# Designing a minibinder against a Kineosporia lipoprotein

The target is a Kineosporia lipoprotein with a Yx(FWY)xxD motif, possibly one domain of it, and the binder is a 64-residue miniprotein.

Target sequence: MLRTTLPIAFAVGTALLISSCAQEPDPAPALPPVASAAPTAPTPAAASTQAAPPAGMDSYTAGQGQSGYQDGSVTLQVVESERFGQYVIDGEGFSLYRFDPDTADPSKATCNDDCAATWPPVLASHTVNFAGLHRDSIGVVKRDDGSVQMTVGGWPVYRFSKDTQPRQNSGEGVGGTWFVVAPDGSKASQN

Starting binder: QPDNQRSSVDLAIEQLLRRVRRLRARGEEHKLPQARRDFEEILGVLAAPPDYEADLAKAEAALQ

A model of the two together, with the target as the first chain:
């Protein structure tokens, strides 16, 4: 019985790998179509915006560079700054945070509902890419809503919705409980 | 570029093994059933149905 219970949450991040359509900077109102009837396939109107996940998060098209940013994968990486030393970012470059009311051994995520809208959990995907972290520091935890969240050093990790650009750390110290996470799960600011 | 890649299932298995080792080292074997249940719940989310039994067997073999 237990082995056949599959809530299956992760079937499809592929509902939309929307090609983002950049608006071309040539809105020519009233420009008549000229015989630019080059019969090329039209530029795919790939300027389609995708909805950012939560509001305030950049919908980062990770097409840069590496296939590790495709739907169905999650990336954890380490960068260094003078303020924090080594700390963890995701595949889009956004800082990751730990929450002091959570626990690490065993892992328990306690930021749910509205908290999770402000601090979106970093969810596990089928494939995990990592760089600069020891694989023994990376893990997973099931959330109360049935999804599975990534952990670092046992601590559930989150984004911050008010970080609107990579490498921002605006969540550090918020509420006295949110801290940028180091590769071993400790608070990067205390290293 | 990521230097390493793992499936989430393999990470969950490795996590279970570390937790079992810690519990045994602390003399807390009475917590092993909960550690197994926690893992099985995670596996149920991460593994598609045709892979669940193989992945569970892989975890059980690794615990031997």
């Amino acid at each position: 019985m237990l082995r056949t219970t599959l809530p299956i949450a992760f079937a499809v991040g592929t509902a939309l790998l929307i090609s983002s359509c950049a608006q071309e900077p040539d809105p020519a109102p009233a420009l008549p179509p000229v015989a630019s009837a080059a019969p090329t396939a039209p530029t795919p109107a790939a300027a389609s915006t995708q909805a950012a996940p939560p509001a305030g998060m950049d919908s980062y098209t990770a097409g840069q560079g590496q296939s590790g940013y495709q739907d169905g994968s999650v990336t954890l990486q380490v960068v260094e700054s003078e303020r924090f030393g080594q700390y963890v970012i995701d595949g889009e470059g956004f800082s990751l945070y730990r929450f002091d009311p959570d626990t690490a051994d065993p892992s328990k995520a306690t930021c749910n509902d509205d908290c999770a809208a402000t601090w979106p959990p970093v969810l596990a995907s089928h494939t995990v890419n990592f760089a600069g972290l020891h694989r023994d520091s990376i893990g997973v935890v099931k959330r109360d809503d049935g999804s599975v969240q990534m952990t670092v050093g046992g601590w559930p990790v989150y984004r911050f919705s008010k970080d609107t650009q990579p490498r921002q750390n605006s969540g550090e110290g918020v509420g006295g409980t949110w801290f940028v996470v180091a590769p071993d799960g400790s608070k990067a600011s205390q290293n | 570029q990521p230097d390493n890649q793992r499936s989430s299932v393999d990470l969950a298995i490795e996590q279970l093994l570390r937790r079992v080792r810690r519990l045994r080292a602390r003399g807390e074997e009475h917590k092993l059933p909960q550690a197994r249940r926690d893992f099985e719940e995670i596996l149920g989310v991460l593994a598609a149905p045709p892979d669940y039994e193989a992945d569970l067997a892989k975890a059980e073999a690794a615990l031997q």

The binder's short strand pairs with the target strand around Val128 and Phe130. Its first helix meets target Ile138, Val140 and the charged Asp105, Arg135 and Asp136, while its second helix rests against target Val140 to Lys142 and Val148. All structures and outcomes here are computed, not measured.

Each design is compared with the parent sequence, the best so far. Swaps name binder residues, and the partners they touch belong to the target.

## Design 1

Leu11→Lys/Ala12→Asn/Arg19→Gln/Arg22→Leu alters the first helix. Leu11 packs against target Val128 and Ile138, Arg22 forms a salt bridge with Asp105, and Ala12 and Arg19 only graze the target.

Predicted affinity falls sharply, and no reliable pose emerges. A charge on a hydrophobic patch and a lost salt bridge are both plausible causes.

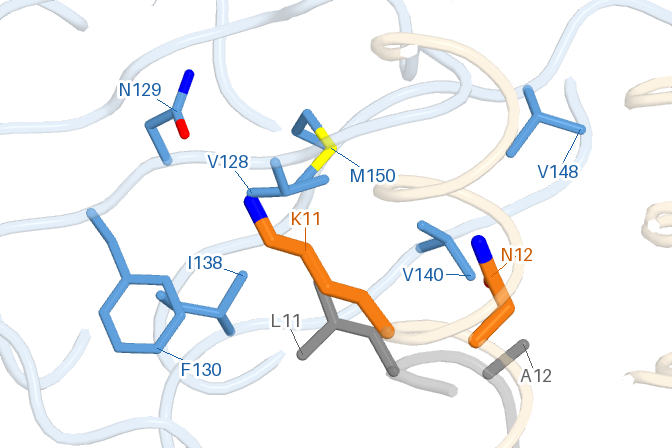
Leu11→Lys/Ala12→Asn on the parent's pose near Val128, Ile138 and Val140, with old side chains gray, new ones orange and target residues blue. Each close-up shows one of several predicted models, with close polar atoms joined by dashes; a bond that most other predictions lack is treated as absent in the text.

## Design 2

Ser7→Thr/Ser8→Ala sits where the strand meets the first helix. Ser7 brushes target His126, while Ser8 hydrogen-bonds to the backbones of Ser125 and His126.

This is a better predicted binder and becomes the parent sequence. The pose shifts, Thr7 still brushes His126, and Ala8 keeps only the backbone bond to His126. The contacts do not explain the gain, though threonine generally suits strands and alanine helices.

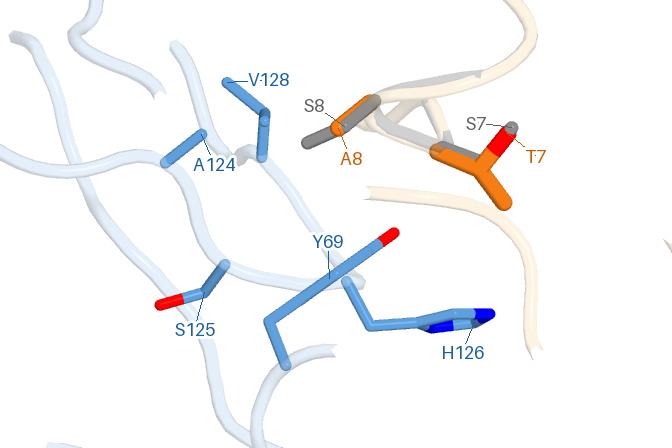
Ser7→Thr/Ser8→Ala beside target Ser125 and His126, with the old binder laid onto the new pose.

## Design 3

In Arg6→Lys/Ala8→Gly/Glu14→Arg/Ile42→Val, Arg6 and Ala8 start out with backbone bonds to target Val128 and His126. Glu14 pairs with Arg135, and Ile42 lies against Val140 to Lys142.

The design scores below the parent. Lys6, Gly8 and Val42 keep their partners, but Arg14 now faces the like-charged Arg135, and binder Glu41 loses its salt bridge to Lys142. Poorer charge matching probably contributes.

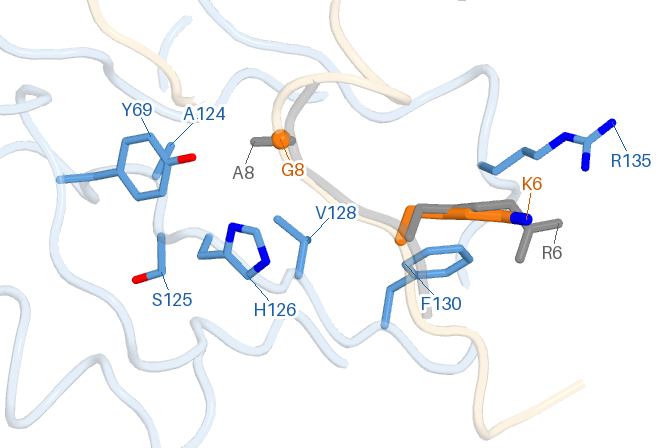
Arg6→Lys/Ala8→Gly near target His126, Val128, Phe130 and Arg135.

## Design 4

Gln5→Glu/Glu41→Tyr changes the strand and second helix. Gln5 lies on target Thr127 and hydrogen-bonds to Asn129, while Glu41 forms a salt bridge with Lys142.

The result is a much poorer predicted binder, in a different pose. Glu5 keeps Thr127 but loses the bond to Asn129. Tyr41 packs against Lys142 and bonds to the Gly146 backbone, which apparently cannot offset the lost polar pairings.

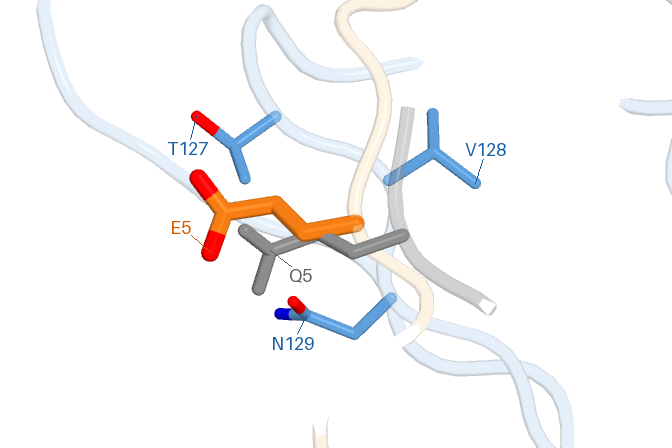
Gln5→Glu beside target Thr127 and Asn129, with the old binder laid onto the new pose.

## Design 5

Arg6→Leu/Leu11→Tyr affects neighbors at the interface. Arg6 rests on target Phe130, close to the positive Arg135, and Leu11 covers Val128 and Ile138.

Predicted affinity falls steeply. Leu6 keeps the strand pairing but trades Phe130 for Arg135, and Tyr11 extends to Phe130. The tyrosine hydroxyl may sit badly on this nonpolar patch, although neither swap is tested alone.

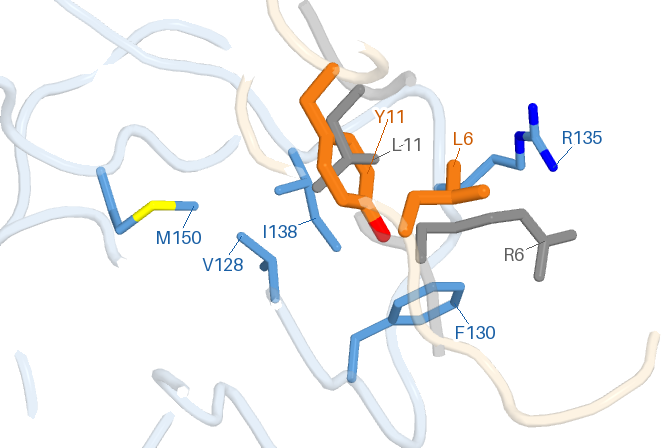
Arg6→Leu/Leu11→Tyr against target Val128, Phe130, Arg135 and Ile138.

## Design 6

Asn4→Glu/Arg6→Ile replaces residues whose backbones bond to target Phe130 and Val128, respectively. Both also pack against Phe130.

The design scores about level with the parent, which is retained. Those contacts survive, and Ile6 rests on Arg135 without a like charge, while binder Leu11 slips from Val128 toward Gly139. Backbone pairing may matter more here than the particular side chains.

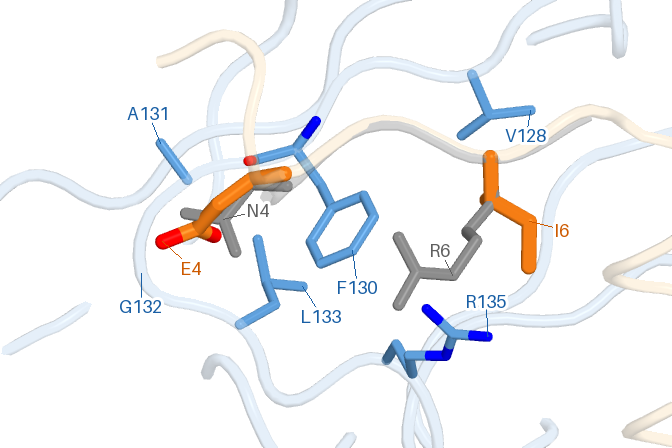
Asn4→Glu/Arg6→Ile near target Val128, Phe130 and Arg135.

## Design 7

Gln5→Leu/Arg22→Asn involves opposite ends of the site. Gln5 hydrogen-bonds to target Asn129, and Arg22 pairs with Asp105.

This design scores far below the parent. Leu5 touches Thr127 but has no polar side chain for Asn129, and the short, neutral Asn22 makes no lasting contact. Binder Arg19 picks up Asp105, yet seemingly cannot make up for these losses.

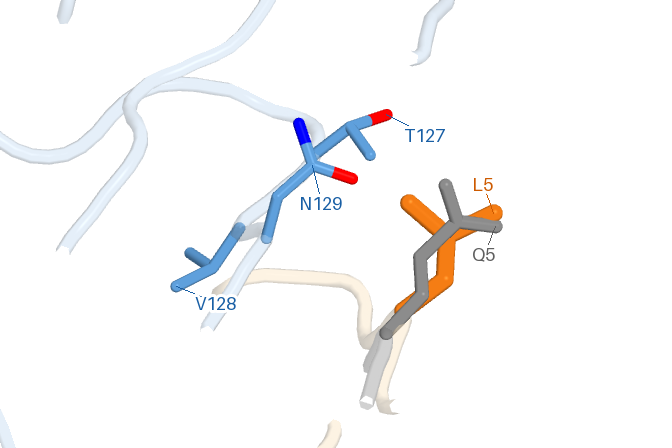
Gln5→Leu beside target Thr127 and Asn129, with the old binder laid onto the new pose.

## Design 8

Next comes Thr7→Leu/Ala8→Gln/Glu14→Asn/Arg19→Val. Thr7 and Arg19 lightly touch target His126 and Pro106, Ala8 bonds to the His126 backbone, and Glu14 pairs with Arg135.

Predicted affinity falls a long way, leaving no dependable pose to inspect. Glutamine may crowd position 8, and asparagine cannot form a salt bridge, but the causes cannot be separated.

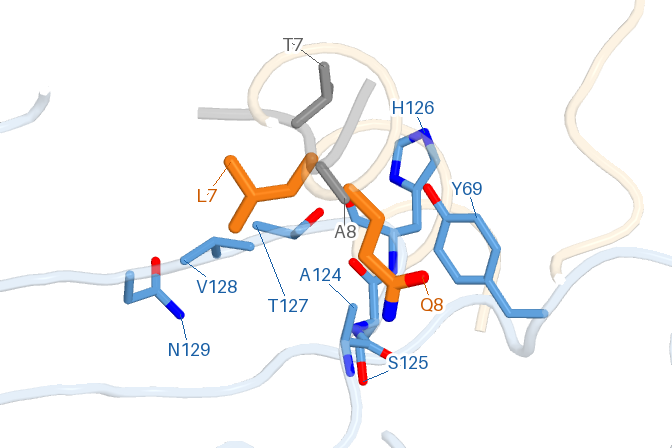
Thr7→Leu/Ala8→Gln on the parent's pose near target Ser125, His126 and Thr127.

## Design 9

Leu11→Phe/Glu14→Asp enlarges the residue on target Val128 and Ile138 and shortens the acid that pairs with Arg135 near Asp136.

Predicted affinity is essentially unchanged, so the parent stays. Phe11 additionally reaches Phe130 and Arg135, and Asp14 keeps the salt bridge. The patch evidently has room for a ring, which suggests that size alone was not the trouble with Tyr11 in design 5.

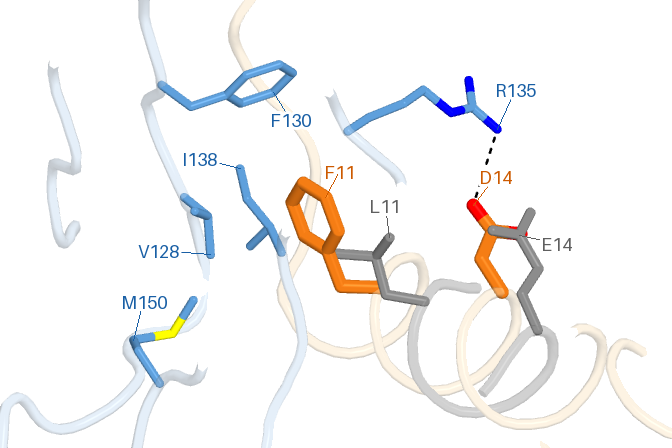
Leu11→Phe/Glu14→Asp against target Val128, Phe130, Arg135 and Ile138.

## Design 10

Gln5→His/Ala8→Glu returns to the strand and the start of the helix. Gln5 contacts target Thr127 and Asn129, and Ala8 makes a backbone bond with His126.

It is a far poorer predicted binder. His5 touches Asn129 without hydrogen-bonding and leaves Thr127, while Glu8 presses against Ser125 and His126. Either the missing bond or extra bulk and charge beside the target loop could be responsible.

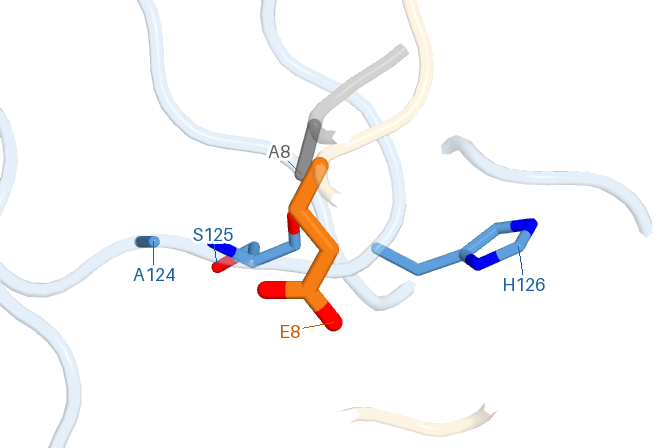
Ala8→Glu beside target Ser125 and His126, with the old binder laid onto the new pose.

## Design 11

Leu11→Glu/Gln15→Met/Arg18→Tyr/Leu46→Ile spans both contacting helices. Leu11 covers target Val128 and Ile138, and Gln15 bonds to the Val140 backbone. Arg18 holds Asp136 by a salt bridge and a hydrogen bond, and Leu46 meets Tyr69 and Val148.

The design scores far below the parent and has no trustworthy pose. As in design 1, position 11 puts a charge on nonpolar surface, and the altered polar contacts probably add to the cost.

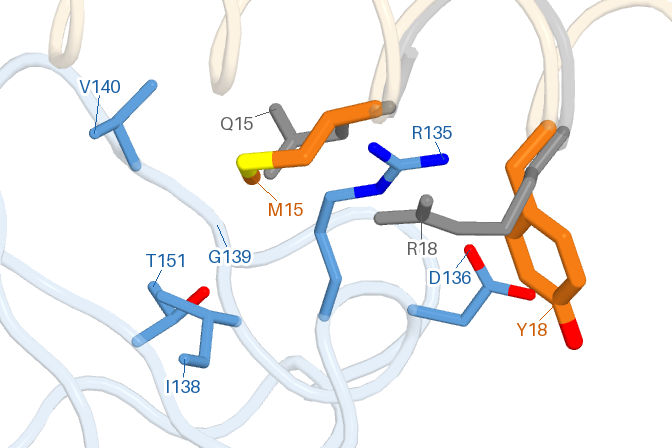
Gln15→Met/Arg18→Tyr on the parent's pose near target Asp136, Ile138 and Val140.

## Design 12

In Asn4→Ile/Gln15→Asn/Arg19→Phe/Arg26→Tyr, the outgoing Asn4 and Gln15 bond to the backbones of target Phe130 and Val140. Arg19 skims Pro106, and Arg26 pairs with Asp105.

Predicted affinity falls heavily, and the binder cannot be placed with confidence. Asn15 may be too short to reach Val140, and the aromatic swaps remove positive charge near Asp105.

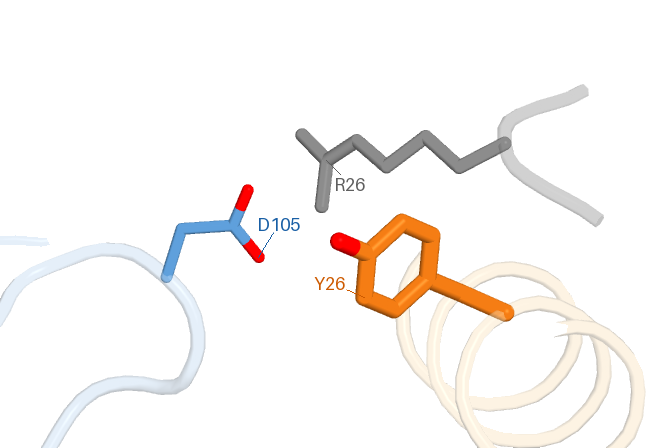
Arg26→Tyr on the parent's pose beside target Asp105.

## Design 13

His30→Gly/Ala47→Gln/Glu53→Ala/Ala59→Val changes the second helix, the following loop and the third helix. None of the old residues has a lasting target contact.

Predicted affinity rises, and this becomes the parent sequence. Gln47 just grazes target Ser67, while the others remain off the interface. The pose shifts, and binder Glu14 no longer sits near the like-charged Asp136. Direct contacts explain little, so the benefit may come through the binder's fold or orientation.

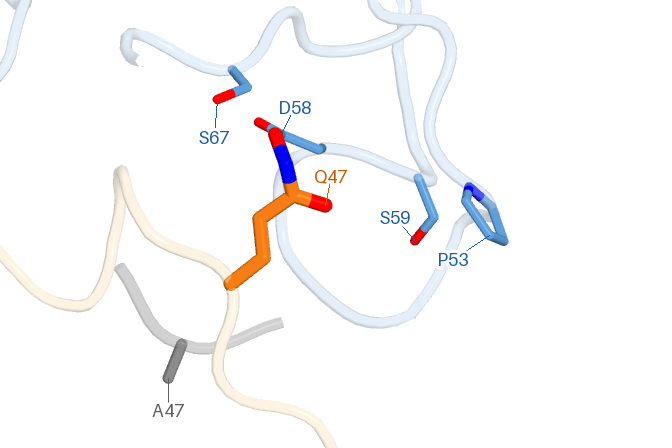
Ala47→Gln near target Asp58, Ser59 and Ser67.

## Design 14

Asp3→Glu/Ala12→Val/Gln15→Tyr/Val45→Leu lengthens or enlarges each side chain. Asp3 and Ala12 brush target Phe130 and Val140, Gln15 bonds to the Val140 backbone, and Val45 rests on Val148.

The outcome is a much poorer predicted binder. Val12 packs against Val140 and Leu45 gains Gly68, Lys142 and Gly146, but Tyr15 bonds to the Ser107 backbone instead, and binder Ile42 leaves Val140. The added bulk may displace contacts worth more than those it creates.

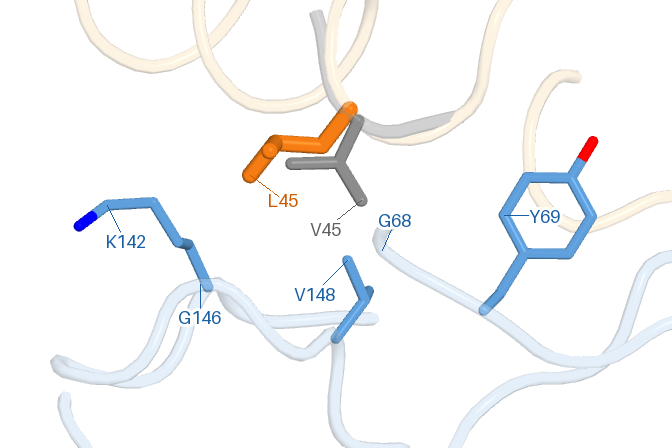
Val45→Leu among target Gly68, Lys142, Gly146 and Val148.

## Design 15

Asp3→Ser/Arg6→Lys/Ile42→Leu/Leu46→Lys alters both ends of the contact with the target's strands. Asp3 grazes target Phe130, Arg6 packs against Phe130 and Arg135, Ile42 touches Val140, and Leu46 covers Tyr69 and Val148.

Predicted affinity falls markedly. Lys6 keeps the strand pairing and Leu42 spreads across more of the target, but Ser3 and Lys46 make no lasting contact, and binder Val45 leaves Val148. Lysine is probably ill suited to the hydrophobic surface beneath position 46.

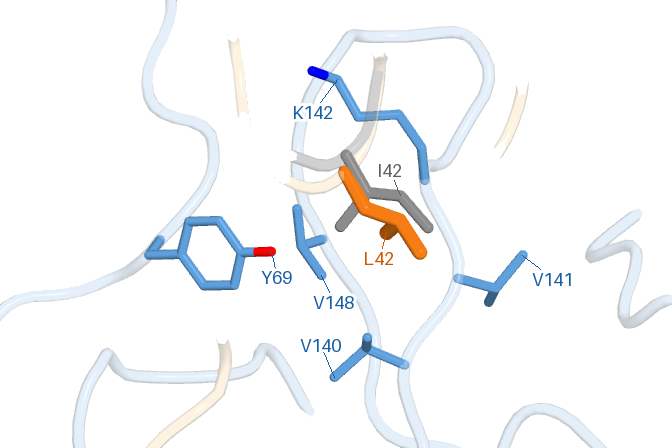
Ile42→Leu near target Tyr69, Val140 and Val148, with the old binder laid onto the new pose.

## Design 16

Val45→Ala/Leu46→Asn concerns the end of the second helix, where both residues pack against target Val148 and Leu46 also meets Tyr69.

The design scores below the parent. Ala45 merely skims Gly65, and Asn46 has no stable partner. Losing this hydrophobic packing is the likely reason, despite a new backbone bond from binder Ile42 to Tyr69.

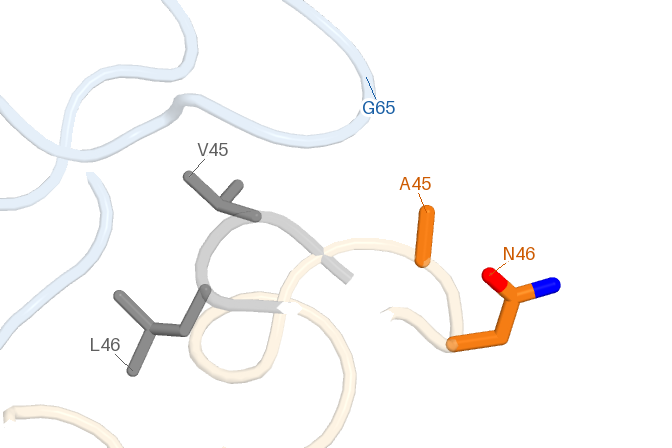
Val45→Ala/Leu46→Asn near target Gly65, with the old binder laid onto the new pose.

## Design 17

Arg22→His/Leu46→Tyr replaces a salt-bridge partner of target Asp105 and the leucine on Tyr69 and Val148.

This is a far poorer predicted binder. Tyr46 keeps both partners, but His22 hardly reaches Asp105, and binder Arg26 loses its bridge as Arg19 gains one. Disruption around Asp105 is the likelier cause, consistent with designs 1 and 7, though the tyrosine may contribute.

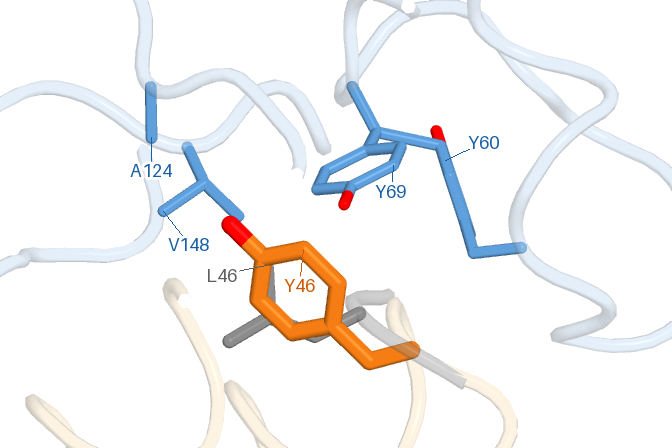
Leu46→Tyr among target Tyr60, Tyr69, Ala124 and Val148.

## The resulting binder

Design 13 is the best overall, a better predicted binder than the start, with a confidently modelled interface. It carries Ser7→Thr/Ser8→Ala together with His30→Gly/Ala47→Gln/Glu53→Ala/Ala59→Val.

Final sequence: QPDNQRTAVDLAIEQLLRRVRRLRARGEEGKLPQARRDFEEILGVLQAPPDYAADLAKVEAALQ

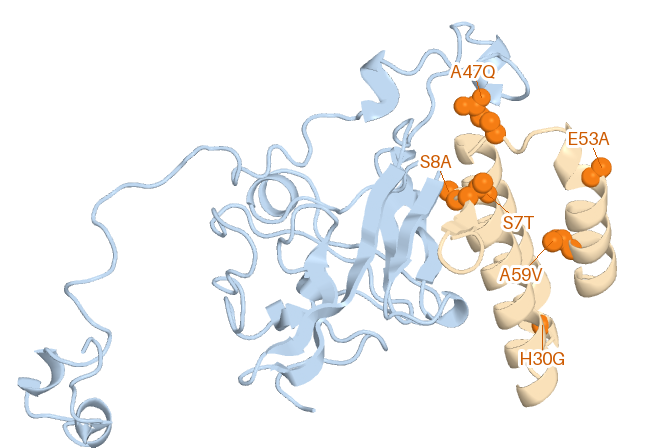
The whole final complex, with the target pale blue, the binder pale orange and side chains that differ from the start as orange spheres.

## What this target wants

The predictions favor a binder whose backbone at positions 4, 6 and 8 pairs with target Phe130, Val128 and His126. Positions 4 and 6 allow some variation, while glutamine at 5 bonds to Asn129 and alanine suits 8. Along the first helix, they favor leucine or phenylalanine at 11 over Val128 and Ile138, an acid at 14 near Arg135, and glutamine at 15 for the Val140 backbone. Arginines face target Asp136 from position 18 and Asp105 from 22 and 26. On the second helix, aliphatic residues at 42, 45 and 46 cover Val140, Val148 and Tyr69.

The predictions disfavor charged or polar side chains at 11 and 46, long ones at 8, and giving up Gln5, Gln15 or the arginines facing aspartates. Because swaps came in groups, each preference is an inference. Extra contacts alone are a poor guide, since both predicted gains arise at the edge of the interface or outside it, with its core left in place.